# Studying an Interface: A Nanobody Against a Putative Ech Hydrogenase Component

## The starting design

The target is a putative Ech hydrogenase component from Elusimicrobium minutum, possibly one domain of a longer protein. The binder is a nanobody. Structures and outcomes here all come from a structure prediction model; no assay has measured any of them. Residues are numbered sequentially along each chain shown, not by an antibody numbering scheme.

Target sequence: MLKKNTDEELKELLEKDFDGMITDVTIKKLHRVYCMALGKDIYPITEILMNKLGFDYLCTITGVDCGDSIHALYHWGSKEGVLLTIEAVLPMDNLKLKSITPLIRGAVYYERELADLLGVEVEGLPEGNRYPLDEDFPKDQYPLRKNWDAAKYIKEHEKQEAEIKKLEGDNLCQK

Starting nanobody sequence: QVQLVESGGGLVQPGRSLRLSCAASGYDITRSYIAWYRQAPGKQRELVASIIGNDLTNYADSVKGRFTISRDNGKNTVYLQMNSLKPEDTAVYYCNVRSRNYWGQGTQVTVSS

Predicted structure:
């Protein structure tokens, strides 16, 4: 039987031990903790999570175009079985993140997805093969953005239809 | 029980200003992700402005330069300063806590000559 006090203890730490960088801490349900932050603060937040709270498993990073901003959701798992989601807000006129790959190398492909699919500039992202888009995909198009015209792209680039269907799916910021 | 109460709406002439307030009880909104939305009759509700933390604000293109979102750290209140009002700004304005999806009941703004 999982203990409720673990979630409440994490909530208090998030509210008090992150130098005011974390807001809107919510226990969504047992062992599902959520909060928000600014994109510029993700690197120092990650240092505290890993060094002081012992979070060592980055499950994924999900990018969402919210219209006035891009949100990057960092999903962390703990050894106690708590899933912590940190939703980072990036303004459309400054879509920048500092790569957390120096702290956790497993972030590299998730960060490439943010860059390729949403146009987030990830400072310090290790160089490597383009992922997930093909090398031929136009570098000035971002398929997960709300303003992307998939029909126009398909007319221009017929071999990409299956990839586009995968990319059209997820727009939840206005719930 | 969480409540959000919008106030400051009214009838004003084009070119005038209004300041809307969103006061919260039962939830601390001083650093929360807060948005103002508006809905005109027969139209979809649309995002107007949002604020998170102390300094990150965003605005719909239709209101940039005219509207300013802000908050008062000591009063658990978020404001929308609306300058240079136009008839197309006529709507019910709602305050929303994005992370919890809490909504106020709204305040009517009418801009008419």
């Amino acid at each position: 039987m999982l203990k409720k006090n673990t979630d409440e203890e994490l909530k208090e730490l998030l509210e008090k031990d992150f130098d005011g960088m974390i807001t809107d801490v919510t226990i969504k349900k047992l062992h599902r903790v959520y909060c928000m932050a600014l994109g510029k603060d993700i690197y120092p937040i990650t240092e505290i999570l890993m060094n002081k709270l012992g979070f060592d498993y980055l499950c994924t990073i999900t990018g969402v175009d919210c219209g006035d901003s891009i949100h990057a959701l960092y999903h962390w798992g703990s050894k106690e079985g708590v899933l912590l989601t940190i939703e980072a807000v990036l303004p459309m006129d400054n879509l920048k993140l500092k790569s957390i790959t120096p702290l956790i190398r497993g972030a590299v492909y998730y960060e490439r997805e943010l860059a390729d699919l949403l146009g987030v500039e990830v400072e310090g992202l290790p160089e490597g093969n383009r992922y997930p888009l093909d090398e031929d995909f136009p570098k000035d198009q971002y398929p997960l953005r709300k303003n992307w015209d998939a029909a126009k792209y398909i007319k221009e680039h017929e071999k990409q239809e299956a990839e586009i269907k995968k990319l059209e799916g997820d727009n939840l910021c206005q719930k | 029980q969480v409540q959000l109460v919008e106030s400051g709406g009214g009838l004003v002439q084009p070119g005038r200003s209004l300041r809307l307030s969103c006061a919260a009880s039962g939830y601390d909104i001083t650093r929360s992700y807060i948005a103002w939305y508006r809905q005109a009759p027969g139209k979809q509700r649309e995002l107007v402005a949002s604020i998170i933390g102390n300094d990150l604000t965003n605005y719909a293109d239709s209101v940039k330069g005219r509207f300013t979102i802000s908050r008062d750290n000591g009063k658990n209140t978020v404001y929308l300063q609306m300058n240079s009002l136009k008839p197309e700004d006529t709507a019910v304005y709602y305050c929303n806590v994005r992370s919890r999806n809490y909504w106020g009941q709204g305040t009517q703004v009418t801009v008419s000559s």

In the predicted complex, all three binding loops of the nanobody (CDR1, CDR2 and CDR3) meet the target. Binder residues Tyr27, Ser32 and Ser99 hydrogen-bond to target Asp24, as does the backbone of Tyr33, whose side chain lies against target Met36 and His71. Ser50 hydrogen-bonds to target Asp68, which Leu47 and Asn58 also touch. Ile52 and Leu56 cover target Leu38, reaching Val89 and Pro91 respectively. Arg31 rests on Thr23, and Arg100 on Thr26.

Each step below swaps one or two binder residues in the parent sequence, the best design so far. Try to guess each answer before reading it.

## Step 1: Ile52Phe + Ser99Ala

Problem: In CDR2, Ile52 touches target Leu38 and Val89. In CDR3, Ser99 hydrogen-bonds to target Asp24 and packs against it. What happens when they become phenylalanine and alanine?

Solution: The pair is a better predicted binder, and both swaps enter the parent sequence. Phe52 now covers Met36 and Ala37 as well as Leu38 and Val89, while Ala99 loses the hydrogen bond but touches Asp24 and Met36. The larger nonpolar surface probably suits this greasy patch, though the step cannot divide credit between the swaps.

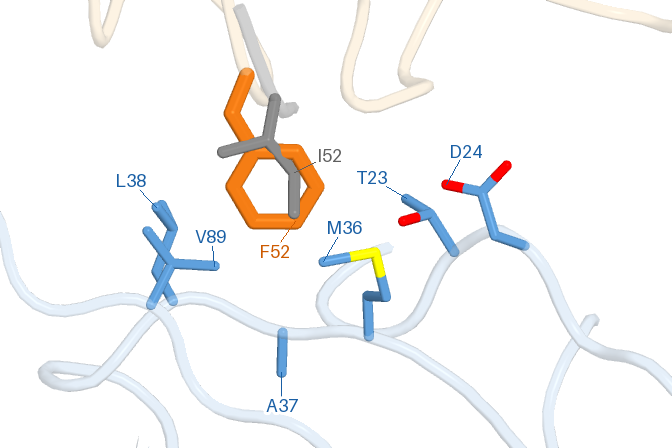
Close-up of Ile52Phe, with the old side chain in gray, the new one in orange, and target residues Thr23, Asp24, Met36, Ala37, Leu38 and Val89 in blue. These views use one predicted model apiece and draw its polar contacts as dashes; a bond that most other predictions lack is treated as absent in the text.

## Step 2: Ser32Glu

Problem: Ser32, in CDR1, hydrogen-bonds to target Asp24. How does glutamate fare in its place?

Solution: This is a far poorer predicted binder, so serine stays. The model settles on no reliable placement, leaving no new contacts to read. A likely reason is charge: glutamate sets a second negative group near Asp24.

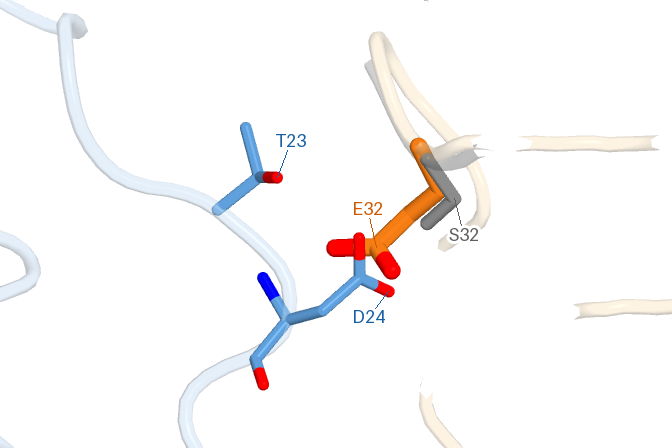
Close-up of Ser32Glu, the variant laid onto the earlier design's pose, with target residues Thr23 and Asp24.

## Step 3: Phe52Trp

Problem: Phe52 now packs against target Met36, Ala37, Leu38 and Val89. Would an even larger aromatic side chain, tryptophan, do more?

Solution: The variant is a poorer predicted binder, and phenylalanine is kept. Trp52 gains a hydrogen bond to Thr23 and packs on it, and still touches Met36, Ala37 and Leu38, but contact with Val89 is gone. Its extra bulk may fit less well here.

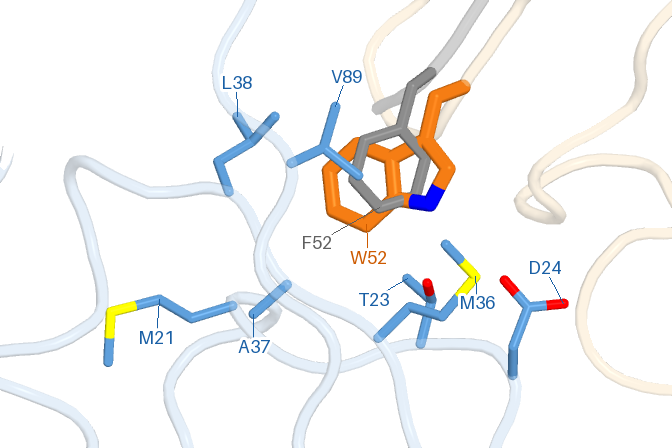
Close-up of Phe52Trp, with target residues Met21, Thr23, Asp24, Met36, Ala37, Leu38 and Val89.

## Step 4: Tyr33Trp

Problem: Tyr33, in CDR1, packs against target Met36, His71 and Val89, and in this model hydrogen-bonds to Asp68. Can tryptophan replace it?

Solution: Tryptophan makes a far poorer predicted binder, and the parent sequence is unchanged. Trp33 still packs on Met36 and His71 and adds Cys66, but loses Val89 and the hydrogen bond to Asp68. Aromatic character alone does not seem to be enough at this position.

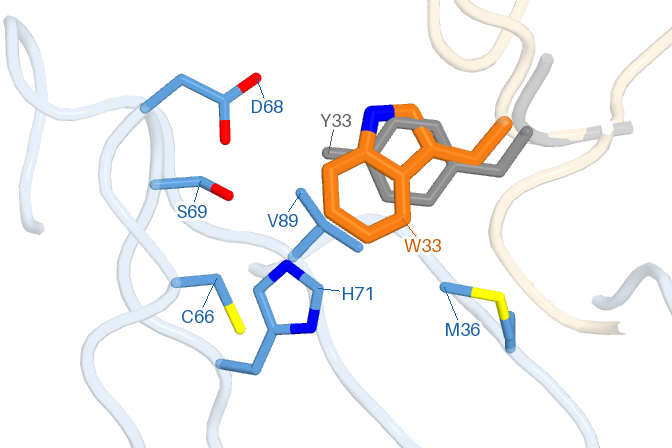
Close-up of Tyr33Trp, with target residues Met36, Cys66, Asp68, Ser69, His71 and Val89.

## Step 5: Tyr27Val

Problem: Tyr27, near the start of CDR1, hydrogen-bonds to target Asp24. Valine cannot make that bond with its side chain. What does the exchange cost?

Solution: Almost nothing: the variant is about as good a predicted binder as before, though with no gain the parent sequence keeps tyrosine. Val27 has no lasting contact, and the whole pose shifts. Arg31 now packs on Glu15 and pairs backbone to backbone with Asp24, while Phe52 leaves Met36 and Leu56 leaves Pro91. These gains and losses may roughly cancel.

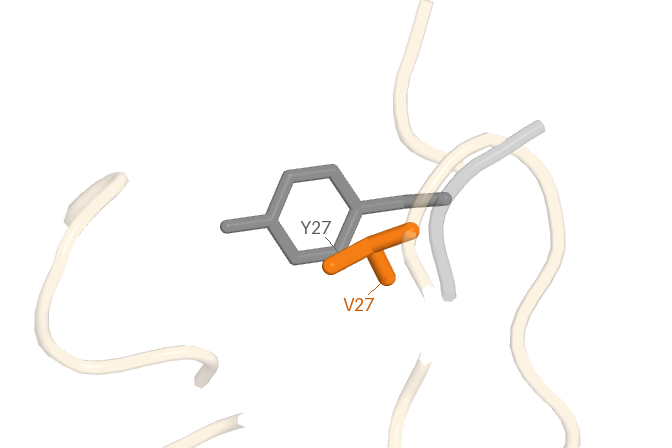
Close-up of Tyr27Val, with the old binder laid onto the new pose and no target residue close enough to be drawn.

## Step 6: Arg100His

Problem: Arg100, in CDR3, packs against target Thr26 without hydrogen-bonding to it. What does histidine do there?

Solution: A better predicted binder results, and His100 joins the parent sequence. It still packs on Thr26 and now hydrogen-bonds to it, while Asn58 gains contact with Pro91. The shorter polar ring plausibly suits this small polar neighbor better.

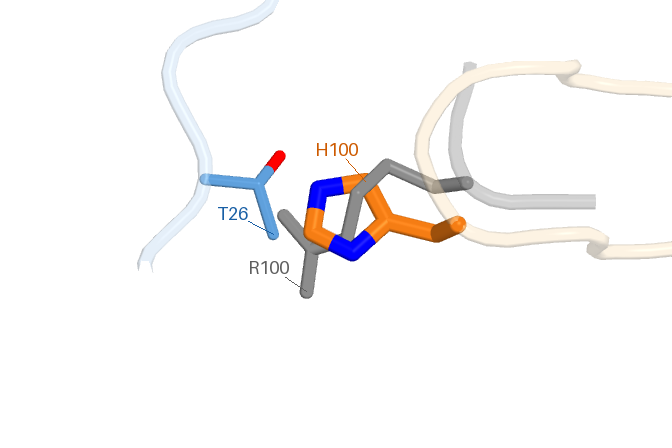
Close-up of Arg100His, with target residue Thr26.

## Step 7: Arg98Pro

Problem: Arg98, in CDR3, forms a salt bridge with target Glu87 and packs against Met36 and His71. What if it becomes proline?

Solution: The predicted binder is far poorer, and arginine remains. Pro98 keeps no lasting contact and the pose shifts: Arg31 loses its touch on Thr23 and its hydrogen bond to the Gly20 backbone, and Tyr33 leaves His71. Proline has no charge with which to answer Glu87, which probably matters.

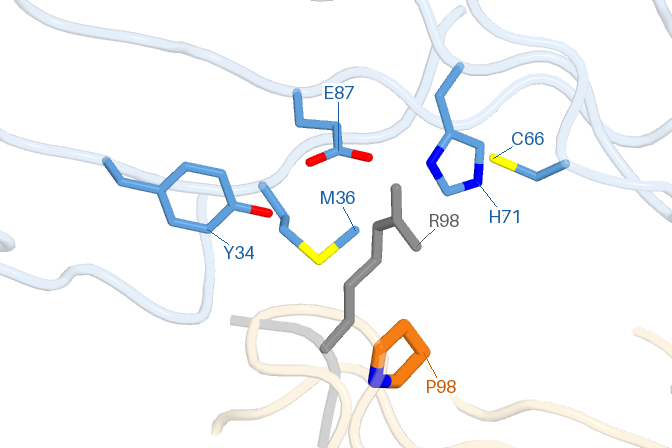
Close-up of Arg98Pro, with target residues Tyr34, Met36, Cys66, His71 and Glu87.

## Step 8: Phe52Trp + Arg98Ser

Problem: Phe52 covers target Met36, Ala37, Leu38 and Val89; Arg98 holds its salt bridge with Glu87. Here they become tryptophan and serine together. What follows?

Solution: The double swap is a far poorer predicted binder and is dropped. No dependable pose emerges, so the contacts explain nothing directly. Phe52Trp alone was already poorer, and serine lacks arginine's charge, but the share due to Arg98Ser is not isolated.

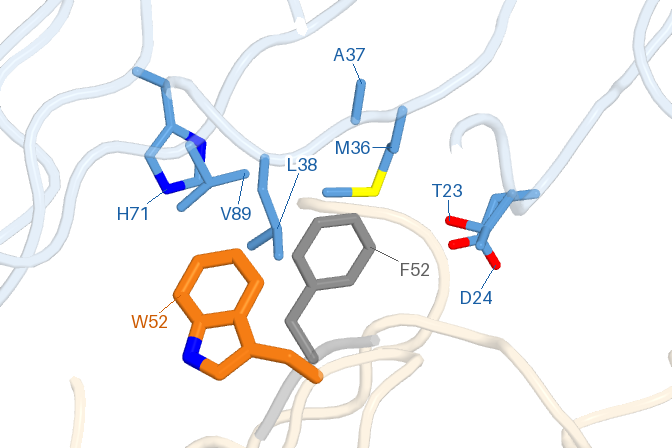
Close-up of Phe52Trp, with target residues Thr23, Asp24, Met36, Ala37, Leu38, His71 and Val89.

## Step 9: Leu56Phe + Arg98Pro

Problem: Leu56, in CDR2, packs against target Leu38 and Pro91. It becomes phenylalanine while Arg98, the partner of Glu87, becomes proline. Can the larger ring make up for the missing charge?

Solution: It does not appear to; the pair is a far poorer predicted binder, and neither swap is kept. Phe56 adds Val89 to its contacts, but Pro98 again has none that last. Arg98Pro alone gave an equally large drop, so losing the salt bridge is a likely cause. Leu56Phe remains untested by itself.

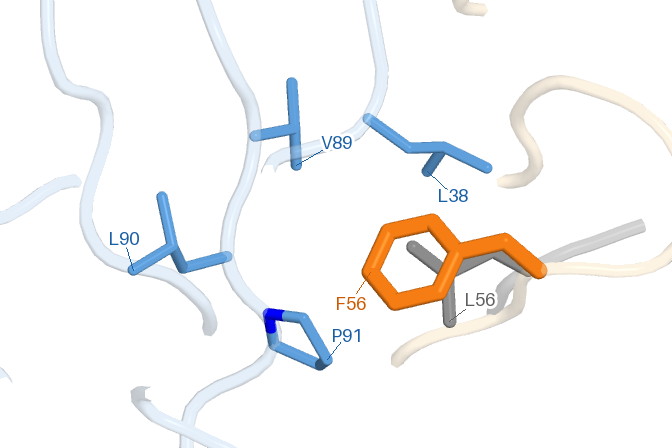
Close-up of Leu56Phe, with target residues Leu38, Val89, Leu90 and Pro91.

## Step 10: Tyr33Met + Phe52Leu

Problem: Tyr33 packs against target Met36, His71 and Val89, with its backbone bonded to Asp24. Phe52 covers Met36, Ala37, Leu38 and Val89. Both aromatic rings give way to flexible nonpolar chains. How does the patch respond?

Solution: Far poorer, as a predicted binder, than the parent sequence, which stands. Met33 keeps the backbone bond, Met36 and His71, but Leu52 touches only Val89. Hydrogen bonds from Tyr27 and Arg31 also vanish. Less aromatic surface is a reasonable suspect, with the two swaps' shares unknown.

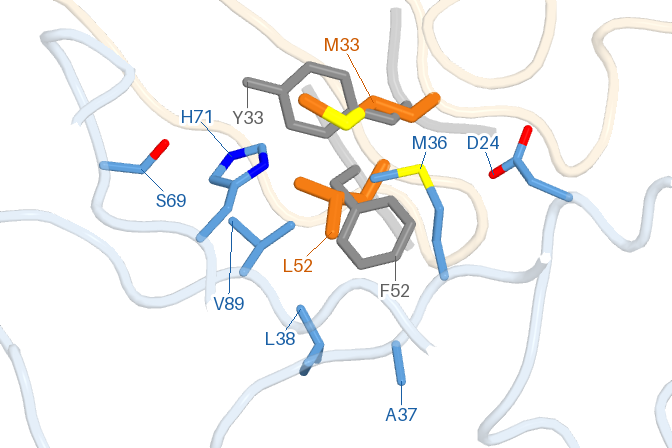
Close-up of Tyr33Met and Phe52Leu, with target residues Asp24, Met36, Ala37, Leu38, Ser69, His71 and Val89.

## Step 11: Ser32Asn + Tyr33Phe

Problem: Ser32 hydrogen-bonds to target Asp24, and Tyr33 packs on Met36, His71 and Val89. Asparagine stays polar, and phenylalanine keeps the ring but drops the hydroxyl. Is this mild pair tolerated?

Solution: No, it is a far poorer predicted binder, and both original residues stay. The model finds no trustworthy pose, so the contacts cannot say why. The missing hydroxyl may matter, but asparagine could equally be at fault.

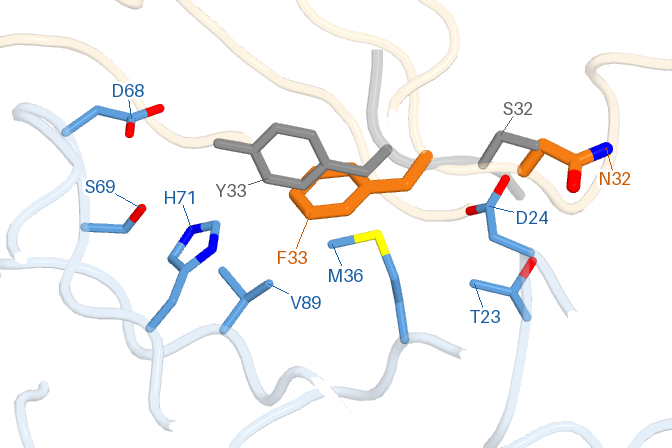
Close-up of Ser32Asn and Tyr33Phe, with target residues Thr23, Asp24, Met36, Asp68, Ser69, His71 and Val89.

## Step 12: Tyr33Asn + Tyr59Ala

Problem: Tyr33 packs on target Met36, His71 and Val89, while Tyr59, in CDR2, only grazes Asp68. They become asparagine and alanine. What is the effect?

Solution: The outcome is a far poorer predicted binder, and the parent sequence holds. Again no pose can be relied on. Asparagine offers little nonpolar surface to the patch, a plausible cause, but Tyr59Ala is not tested separately.

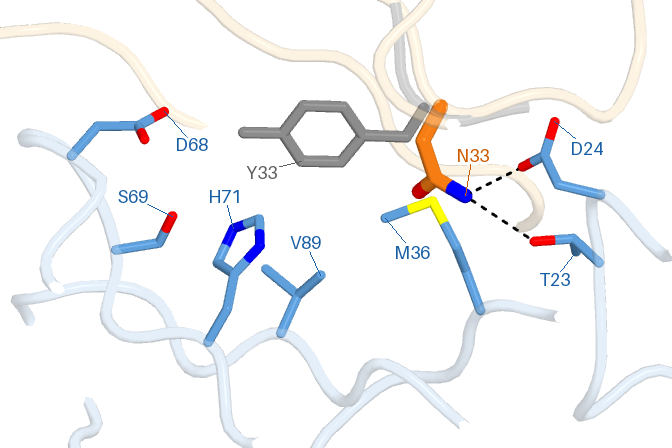
Close-up of Tyr33Asn, with target residues Thr23, Asp24, Met36, Asp68, Ser69, His71 and Val89.

## Step 13: Tyr33Ile

Problem: Tyr33 is swapped alone, for a residue that is nonpolar but not aromatic. Its contacts are target Met36, His71 and Val89, plus the backbone bond to Asp24. Does isoleucine serve?

Solution: Isoleucine gives a far poorer predicted binder and is rejected. Ile33 keeps Met36 and Val89 but loses His71 and the bond to Asp24. The pose shifts, and Phe52, Asn58 and Arg98 each lose a packing contact. Nonpolar character without a polar ring seems insufficient.

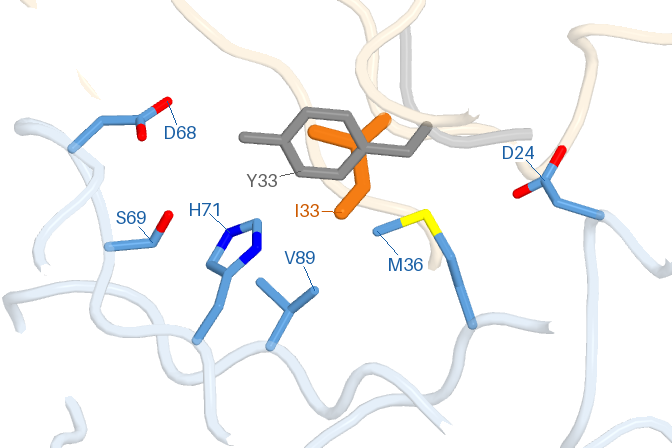
Close-up of Tyr33Ile, with target residues Asp24, Met36, Asp68, Ser69, His71 and Val89.

## Step 14: Asp28Thr

Problem: Asp28, in CDR1, has no lasting contact with the target. Does it matter if it becomes threonine?

Solution: It does: this is a better predicted binder, and Thr28 is carried forward. Yet Thr28 touches nothing lasting either, so the contacts do not explain the gain. Removing a negative charge from a binder that faces several acidic residues may help, but that is only a guess.

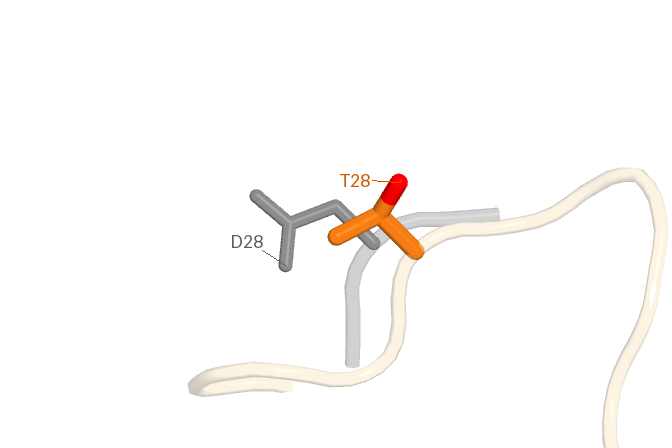
Close-up of Asp28Thr, with no target residue close enough to be drawn.

## Step 15: Phe52Leu

Problem: Leucine at position 52 appeared earlier beside another swap; now it stands alone. Phe52 packs on target Met36, Ala37, Leu38 and Val89. How much does the ring contribute?

Solution: Enough to notice, since leucine is a poorer predicted binder and phenylalanine stays. Leu52 holds Leu38 and Val89 but gives up Met36 and Ala37. Hydrogen bonds from Arg31 and Ser32 disappear too. The smaller side chain probably covers too little of the patch.

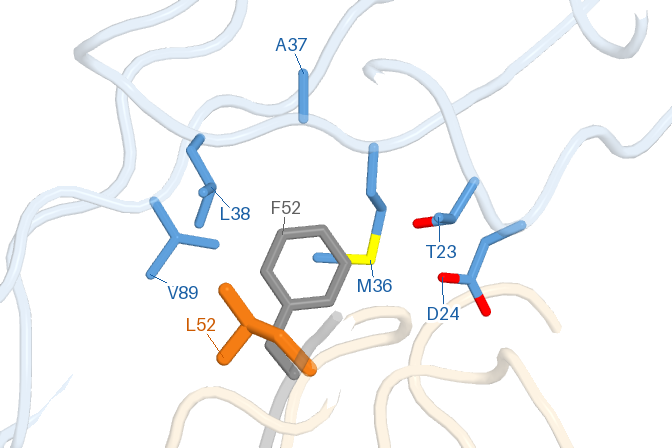
Close-up of Phe52Leu, with target residues Thr23, Asp24, Met36, Ala37, Leu38 and Val89.

## Step 16: Tyr27Lys

Problem: Tyr27 hydrogen-bonds to target Asp24. Lysine is positively charged and Asp24 negatively charged. Does the opposite charge help?

Solution: The swap yields a far poorer predicted binder, and tyrosine is retained. Lys27 finds no lasting partner, and His100 loses its hydrogen bond to Thr26. Valine also lost the Asp24 bond at little cost, so that loss alone does not account for the drop, and the contacts leave it partly unexplained.

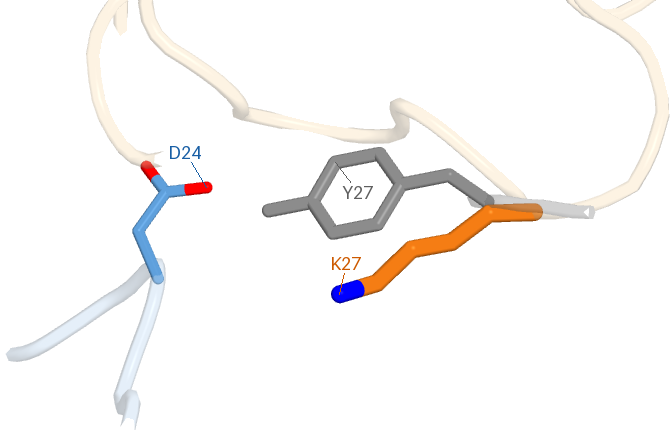
Close-up of Tyr27Lys, with target residue Asp24.

## Step 17: Tyr33Ser + Arg98His

Problem: Tyr33 packs on target Met36, His71 and Val89 and hydrogen-bonds to His71; Arg98 bridges to Glu87 and packs on Met36 and His71. They become serine and histidine. What is left?

Solution: A poorer predicted binder, so neither swap is adopted. Ser33 hydrogen-bonds to Asp24 and touches only Met36; His98 keeps Met36 and a hydrogen bond to Glu87. Arg31 gains backbone bonds, but Ser32 loses its bond to Asp24. Reduced packing is a likely factor, though the two swaps cannot be separated.

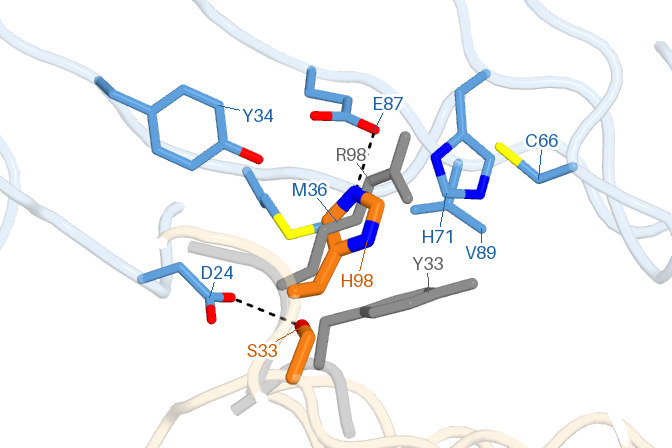
Close-up of Tyr33Ser and Arg98His, with target residues Asp24, Tyr34, Met36, Cys66, His71, Glu87 and Val89.

## The final design

The overall best is the parent sequence after Asp28Thr. It carries Asp28Thr + Ile52Phe + Ser99Ala + Arg100His, and is a far better predicted binder than the starting design.

Final nanobody sequence: QVQLVESGGGLVQPGRSLRLSCAASGYTITRSYIAWYRQAPGKQRELVASIFGNDLTNYADSVKGRFTISRDNGKNTVYLQMNSLKPEDTAVYYCNVRAHNYWGQGTQVTVSS

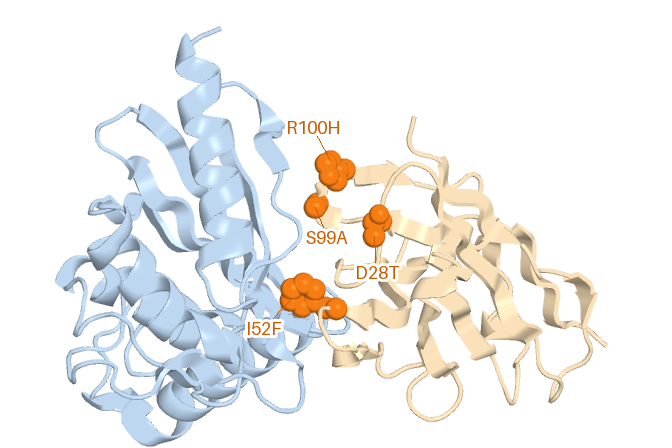
The whole final complex, with the target in pale blue, the binder in pale orange, and the side chains that differ from the start as orange spheres.

## What this target wants from a binder

The predictions favor a large but not oversized nonpolar ring at position 52, over target Met36, Ala37, Leu38 and Val89: phenylalanine ranks above isoleucine's starting pair, and above leucine and tryptophan alone. At position 33 they favor tyrosine, which joins ring packing to hydrogen bonding. Tryptophan and isoleucine each fail to replace it alone, and every other substitute tried there came with a second swap.

Position 98 favors a positive charge facing Glu87; proline is costly, while serine and histidine were tested only in pairs. Position 100 favors histidine beside Thr26. Near Asp24, a small polar serine at position 32 is preferred, and glutamate is best avoided. Position 27 accepts valine about as well as tyrosine, but not lysine, so an opposite charge is no guarantee of a gain. Finally, Asp28Thr shows that a residue without lasting contacts can still alter the prediction, for reasons that remain open.